Student: The target is Rpo11, a subunit of archaeal RNA polymerase, and the site spans the edge of a beta sheet and the neighbouring helices.

The target sequence is: MQPYIVEKTDDSVTIAFKDANLTLITPLMDALYKDDNVELVRYIDKHPELEDRRLYVKVKSGSPIEAIEKASDAVSEYYSVKE

The starting nanobody, numbered sequentially along its chain, is: QVQLQESGGGLVQPGGSLRLSCAASGDSISNYNMGWYRQAPGHQRELVAVKDADGRTTYTESVKGRFTISRDNARKMVYLQMNSLKPEDTAVYYCNANRLTFSGGKFRYYDYWGQGTQVTVSS

Predicted structure:
């Protein structure tokens, strides 16, 4: 799964994915949904034959990119704990 | 790490042309989105042109047909050819390199900026 930025504003970002993988994206969206600084998360899956799937993230303050990095760190740490 | 240095700015009359250059050092730029942004006094920095790692280009509406972005990955150079310059094109122009990665389950964003070069269009 290879991400790229389609659009970025002061408080939002739209990321598209080459070879999108919902198994990887779903936990990320759950972590974002639980973040109090995240105002809106939308997964866009229109015509995957014509357009790459997209994730839209809007934050209340600071950087939407940092929110995505934080969410992925949280998901990665949770699943990489060895017992 | 990528370091960026712009050159080619200056004073030009309306209708004139300038070519901006951005020299990159450090890592290869082939996997980076390369772009030009500009900032006029009292305004926010705005997108001018981007050429992504796959070769796709995007221009802000006010420069379409007048400006052309190009890149030479082997020489680590990015260019902005500016034709038919107008007074409203007056700004500091910045080179940008950015990349979003997803590896080991983690997103990482890399965002590098040059110091800028002044373009002034005045009669």
């Amino acid at each position: 799964m290879q991400p790229y930025i389609v659009e970025k504003t002061d408080d939002s970002v739209t990321i598209a994915f080459k070879d999108a993988n919902l198994t990887l994206i779903t936990p990320l969206m759950d972590a974002l949904y639980k973040d109090d600084n995240v105002e809106l998360v939308r997964y866009i899956d229109k015509h995957p034959e014509l357009e790459d799937r997209r994730l839209y993230v809007k934050v209340k303050s600071g950087s939407p990119i940092e929110a995505i990095e934080k969410a992925s760190d949280a998901v990665s740490e949770y699943y990489s704990v060895k017992e | 790490q990528v370091q960026l240095q712009e050159s080619g700015g200056g004073l030009v009359q309306p209708g004139g042309s300038l070519r901006l250059s951005c020299a990159a050092s450090g890592d290869s730029i082939s996997n980076y989105n390369m772009g030009w942004y500009r900032q006029a006094p009292g305004h926010q920095r705005e997108l001018v042109a981007v050429k992504d790692a796959d070769g796709r280009t995007t221009y802000t509406e006010s420069v379409k047909g007048r400006f052309t972005i190009s890149r030479d990955n082997a020489r680590k150079m990015v260019y902005l050819q500016m034709n038919s310059l107008k007074p409203e094109d007056t700004a500091v122009y910045y080179c940008n390199a950015n990349r979003l990665t997803f590896s080991g389950g983690k997103f990482r964003y890399y965002d590098y900026w040059g110091q800028g070069t002044q373009v002034t269009v005045s009669s």

Tutor: All structures and effects on binding here are computed, not measured, and may be mistaken.

Student: What comes of mutating the binder's leucine 100 to asparagine and arginine 108 to methionine, both in CDR3?

Tutor: They are expected to reduce affinity sharply, and no reliable pose emerges. Leu100 lies against target Pro3, Ile5 and Ile15, while Arg108 forms a salt bridge with target Asp73. Either loss could matter.

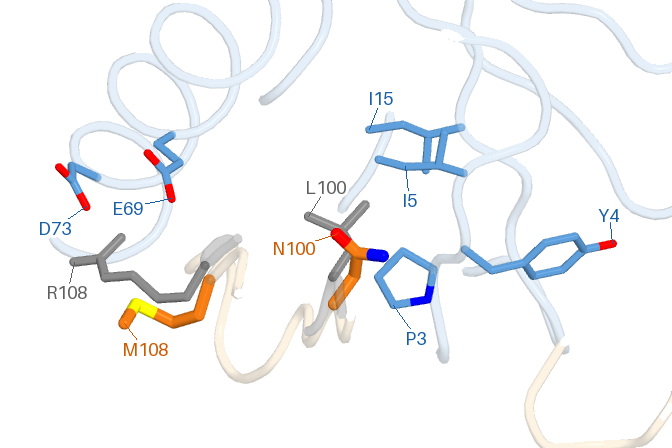
Leucine 100 to asparagine and arginine 108 to methionine near target Ile5, Ile15 and Asp73, with old side chains gray, new ones orange and target residues blue. The close-ups each come from a single predicted structure, whose polar contacts are dashed; the discussion ignores those that don't recur across predictions.

Student: And lysine 106 to tyrosine, phenylalanine 107 to glutamine and arginine 108 to serine?

Tutor: That design comes out far behind in the prediction, with no dependable placement. Phe107 nestles among target Pro3, Phe17, Leu28, Ile68, Glu69 and Ser72. Polar glutamine probably suits this largely greasy pocket poorly, though the neighbouring mutations may contribute.

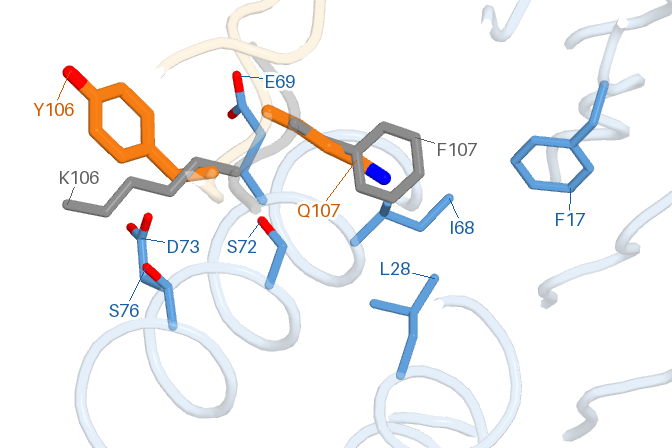
Phenylalanine 107 to glutamine and lysine 106 to tyrosine, overlaid on the earlier pose near target Phe17, Leu28 and Ser76.

Student: What about phenylalanine 102 to glycine, glycine 105 to aspartate and lysine 106 to aspartate?

Tutor: They are expected to hurt badly, leaving the pose uncertain. Glycine removes the ring covering target Met1, Pro3 and Leu24, and the aspartates may be unwelcome near target Asp73.

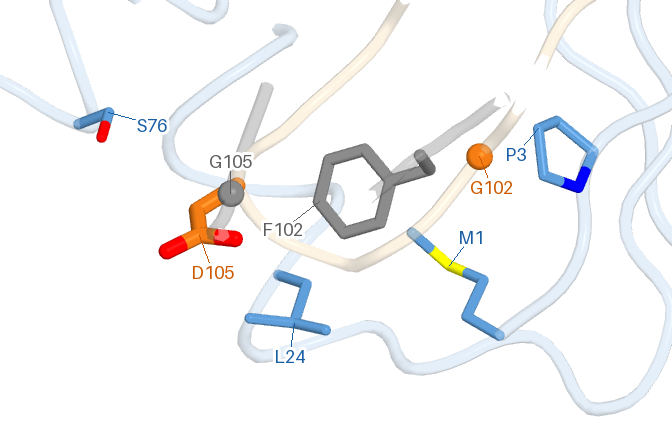
Glycine 105 to aspartate and phenylalanine 102 to glycine, overlaid on the earlier pose near target Met1, Leu24 and Ser76.

Student: Asparagine 98 to glutamate, at the base of CDR3?

Tutor: This is expected to enhance affinity, and it becomes the working design. Asparagine has no steady partner, whereas the longer, negative glutamate forms a salt bridge with target Lys8, the likely source of the gain.

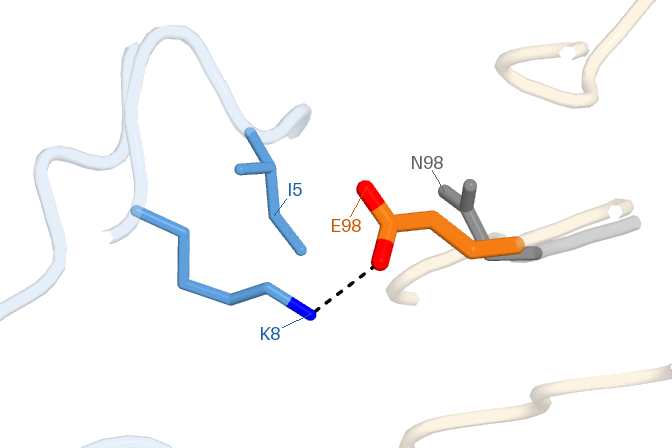
Asparagine 98 to glutamate beside target Ile5 and Lys8.

Student: Aspartate 52 to phenylalanine, in CDR2?

Tutor: The prediction is about level, so the mutation is not kept. Unlike aspartate, the ring reaches target Val6, as does binder Arg56 now, but binder Asp54 loses its salt bridge to target Lys18. These effects may cancel.

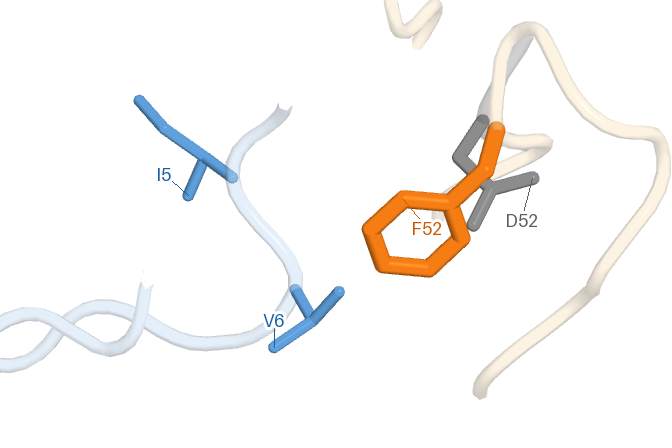
Aspartate 52 to phenylalanine beside target Ile5 and Val6.

Student: Suppose aspartate 52 to phenylalanine comes with asparagine 33 to aspartate, in CDR1, and tyrosine 109 to methionine, in CDR3?

Tutor: The modelled interface improves, and all three enter the working design. Phe52 now lies along target Ile5, Val6 and Glu7, while position 33 still only grazes Ile5. Met109 retains tyrosine's contact with target Ile65 and backbone hydrogen bond to Glu69, but gives up Ile5 and Lys8. Binder framework residues Tyr37 and Leu47 engage that lysine instead, and the bridge to target Lys18 disappears. Phe52 alone makes little difference, so the gain seems to need one or both companions.

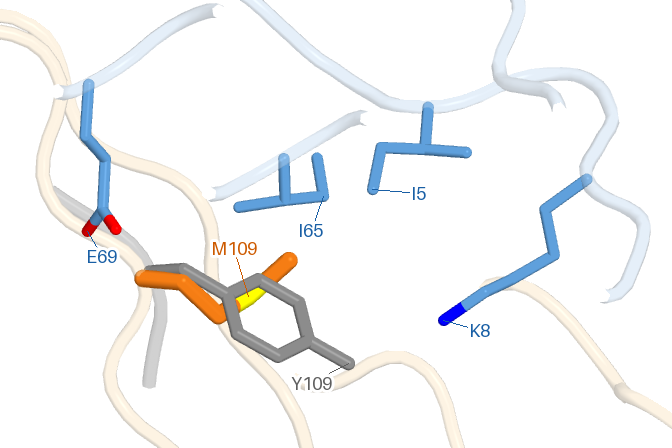
Tyrosine 109 to methionine among target Ile5, Lys8, Ile65 and Glu69.

Student: Lysine 106 to glycine and arginine 108 to glycine?

Tutor: A large reduction in affinity is expected, and the binder finds no convincing position. The side chains that meet target Ser76 and Asp73 vanish, and the glycines may also loosen the loop.

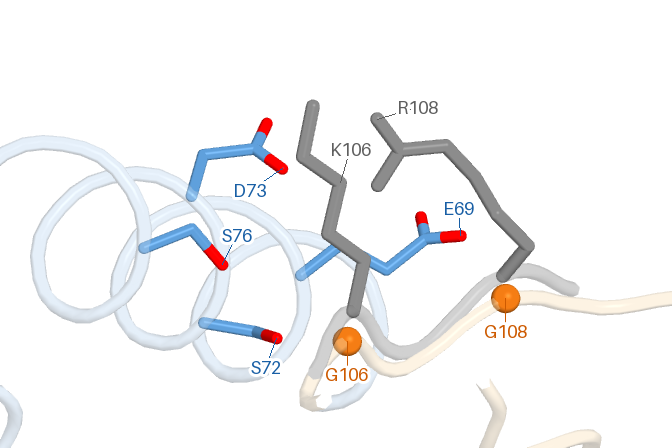
Lysine 106 to glycine and arginine 108 to glycine near target Asp73 and Ser76.

Student: How about arginine 56 to asparagine, in CDR2, with leucine 100 to valine?

Tutor: The modelled interface deteriorates greatly. Shorter valine no longer reaches target Ile15, Asn56 loses target Val6, and binder Val50 leaves target Lys8. Removing a positive charge near target Arg54 apparently cannot compensate.

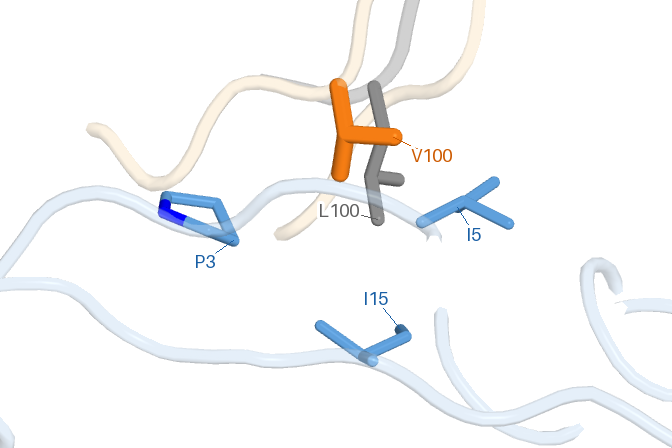
Leucine 100 to valine beside target Pro3, Ile5 and Ile15.

Student: Phenylalanine 102 to aspartate alone?

Tutor: It is expected to hurt considerably. Aspartate keeps target Pro3 but loses Met1 and Leu24, and binder Thr58 loses its hydrogen bond to target Glu7. A small, charged group seems a poor cover for this hydrophobic patch.

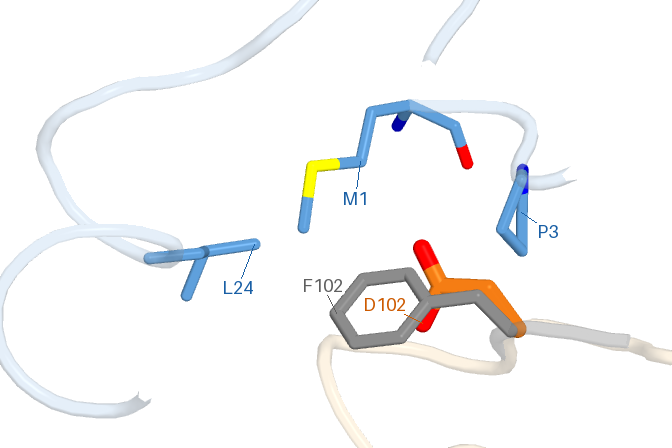
Phenylalanine 102 to aspartate beside target Met1, Pro3 and Leu24.

Student: Phenylalanine 52 to threonine, phenylalanine 102 to lysine and arginine 108 to glutamate?

Tutor: These fall far behind in the prediction, without a trustworthy pose. Two contacting rings disappear, and the partner of target Asp73 turns negative, so no single cause stands out.

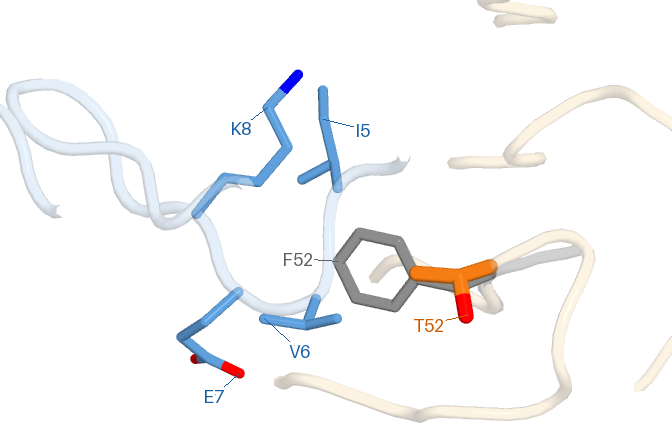
Phenylalanine 52 to threonine, overlaid on the earlier pose near target Ile5, Val6 and Glu7.

Student: Glutamate 98 to lysine with phenylalanine 107 to tyrosine?

Tutor: Expected affinity drops steeply, and the placement is unresolved. Lys98 could repel target Lys8, and tyrosine's hydroxyl might sit badly in the pocket, but the effects cannot be separated.

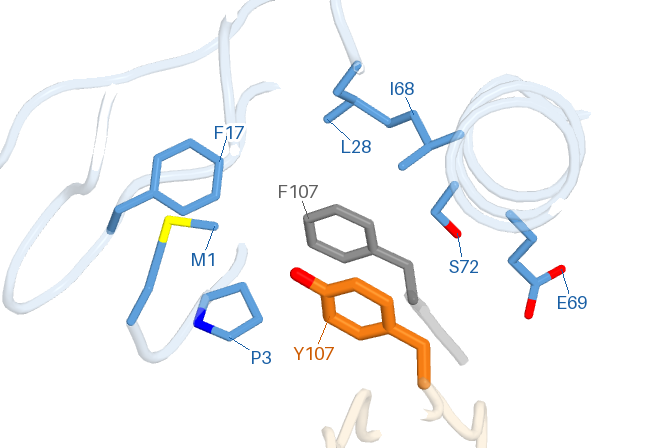
Phenylalanine 107 to tyrosine, overlaid on the earlier pose near target Phe17, Leu28 and Ile68.

Student: Phenylalanine 52 to proline?

Tutor: The modelled interface deteriorates markedly. Where the aromatic ring spans target Ile5 to Glu7, proline only brushes Ile5. Binder Val50, Arg56 and Thr58 also lose contacts, suggesting that proline disturbs how this whole region meets the strand.

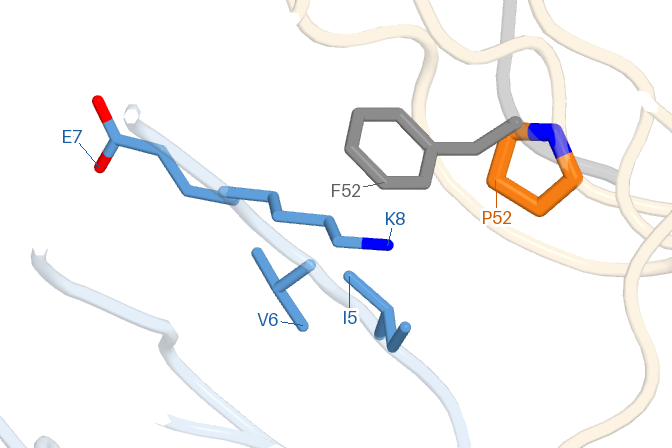
Phenylalanine 52 to proline along target Ile5, Val6, Glu7 and Lys8.

Student: Arginine 56 to leucine, leucine 100 to isoleucine and glycine 105 to arginine?

Tutor: The trio comes out far behind in the prediction. Ile100 keeps leucine's contacts and adds target Tyr4, and Arg105 reaches target Leu24, Ser76 and Tyr79. However, Leu56 scarcely meets target Val6, and binder Val50 again leaves target Lys8. Replacing Arg56 may be costly, but the contacts do not clearly explain so large a drop.

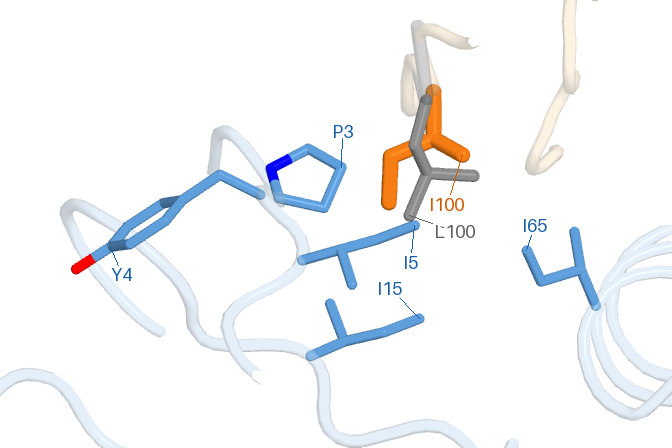
Leucine 100 to isoleucine near target Pro3, Tyr4, Ile5 and Ile15.

Student: Lysine 106 to aspartate by itself?

Tutor: That is expected to reduce affinity greatly. Lysine rests against target Ser76, whereas aspartate puts a negative charge near target Asp73. Repulsion is a plausible cause, and new hydrogen bonds from binder Arg56 to the target backbone do not make up the loss.

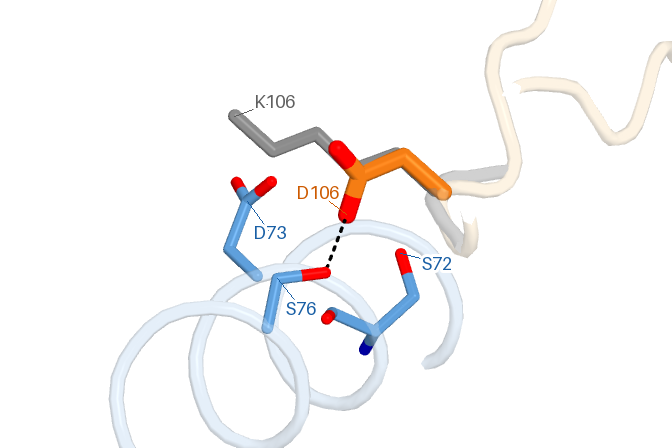
Lysine 106 to aspartate beside target Ser72, Asp73 and Ser76.

Student: Lysine 106 to tyrosine with phenylalanine 107 to glycine?

Tutor: The pair is expected to hurt severely, and no credible pose appears. Glycine would leave the Phe107 pocket empty, although losing the lysine could also matter.

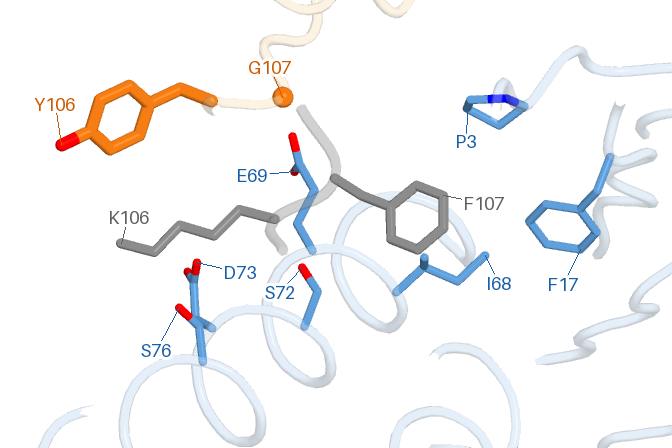
Phenylalanine 107 to glycine and lysine 106 to tyrosine, overlaid on the earlier pose near target Phe17, Ile68 and Ser76.

Student: Aspartate 54 to serine, in CDR2, and glycine 104 to arginine, in CDR3?

Tutor: They are expected to help, and both join the working design. Ser54 gives up only faint contacts with target Tyr4 and Val6, and Arg104, like glycine, just skims target Ser76. Elsewhere, binder Leu47 gains target Thr9 and binder Arg56 hydrogen-bonds to the backbone of target Val6, while binder Val50 leaves target Lys8. Any benefit looks indirect.

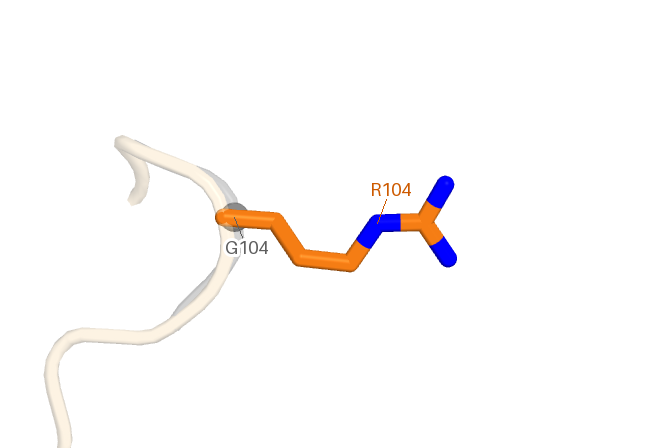
Glycine 104 to arginine, with no target residue close enough to be drawn.

Student: Glutamate 98 to tryptophan, lysine 106 to histidine and methionine 109 to asparagine?

Tutor: The modelled interface deteriorates substantially. His106 gains a hydrogen bond to target Asp73, and Asn109 keeps methionine's contacts. Trp98 touches target Lys8 but cannot form the salt bridge, and binder Leu47 and Phe52 lose that lysine too, which may explain the decline.

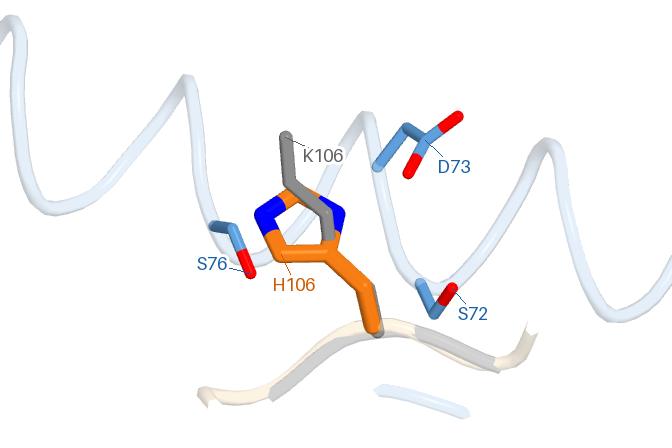
Lysine 106 to histidine beside target Ser72, Asp73 and Ser76.

Student: Which design is best overall?

Tutor: The one carrying Asp33, Phe52, Ser54, Glu98, Arg104 and Met109. It comes out far ahead of the start in the prediction, with a confidently modelled interface.

Its sequence is: QVQLQESGGGLVQPGGSLRLSCAASGDSISNYDMGWYRQAPGHQRELVAVKFASGRTTYTESVKGRFTISRDNARKMVYLQMNSLKPEDTAVYYCNAERLTFSRGKFRMYDYWGQGTQVTVSS

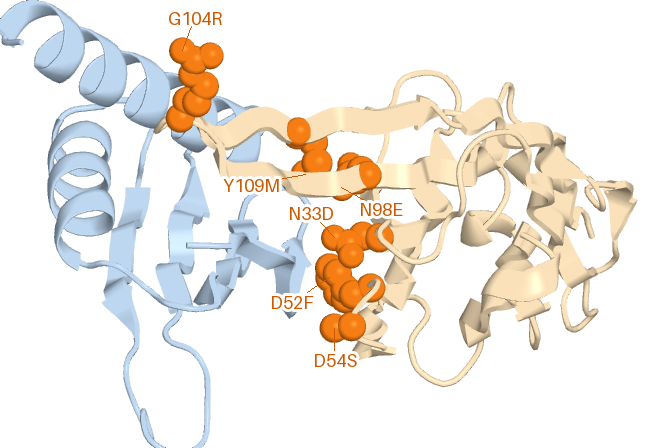
The final complex, with the target pale blue, the binder pale orange and side chains differing from the start as orange spheres.

Student: What does this target want from a binder?

Tutor: The predictions favor a hydrophobic CDR3 core: Leu100 against target Ile5 and Ile15, Phe102 over target Met1 and Leu24, and Phe107 in the pocket by target Phe17 and Leu28. Around it they favor complementary charges, with Glu98 facing target Lys8, Arg108 facing target Asp73, and Lys106 nearby. Binder Phe52, Arg56 and Thr58 line the target strand, helped by framework Tyr37 and Leu47.

The clearest things to avoid are aspartate at binder 102 or 106 and proline at 52. The predictions also disfavor shrinking the core side chains, making them polar, or replacing Arg56 or Arg108, though that evidence mostly comes from combined mutations.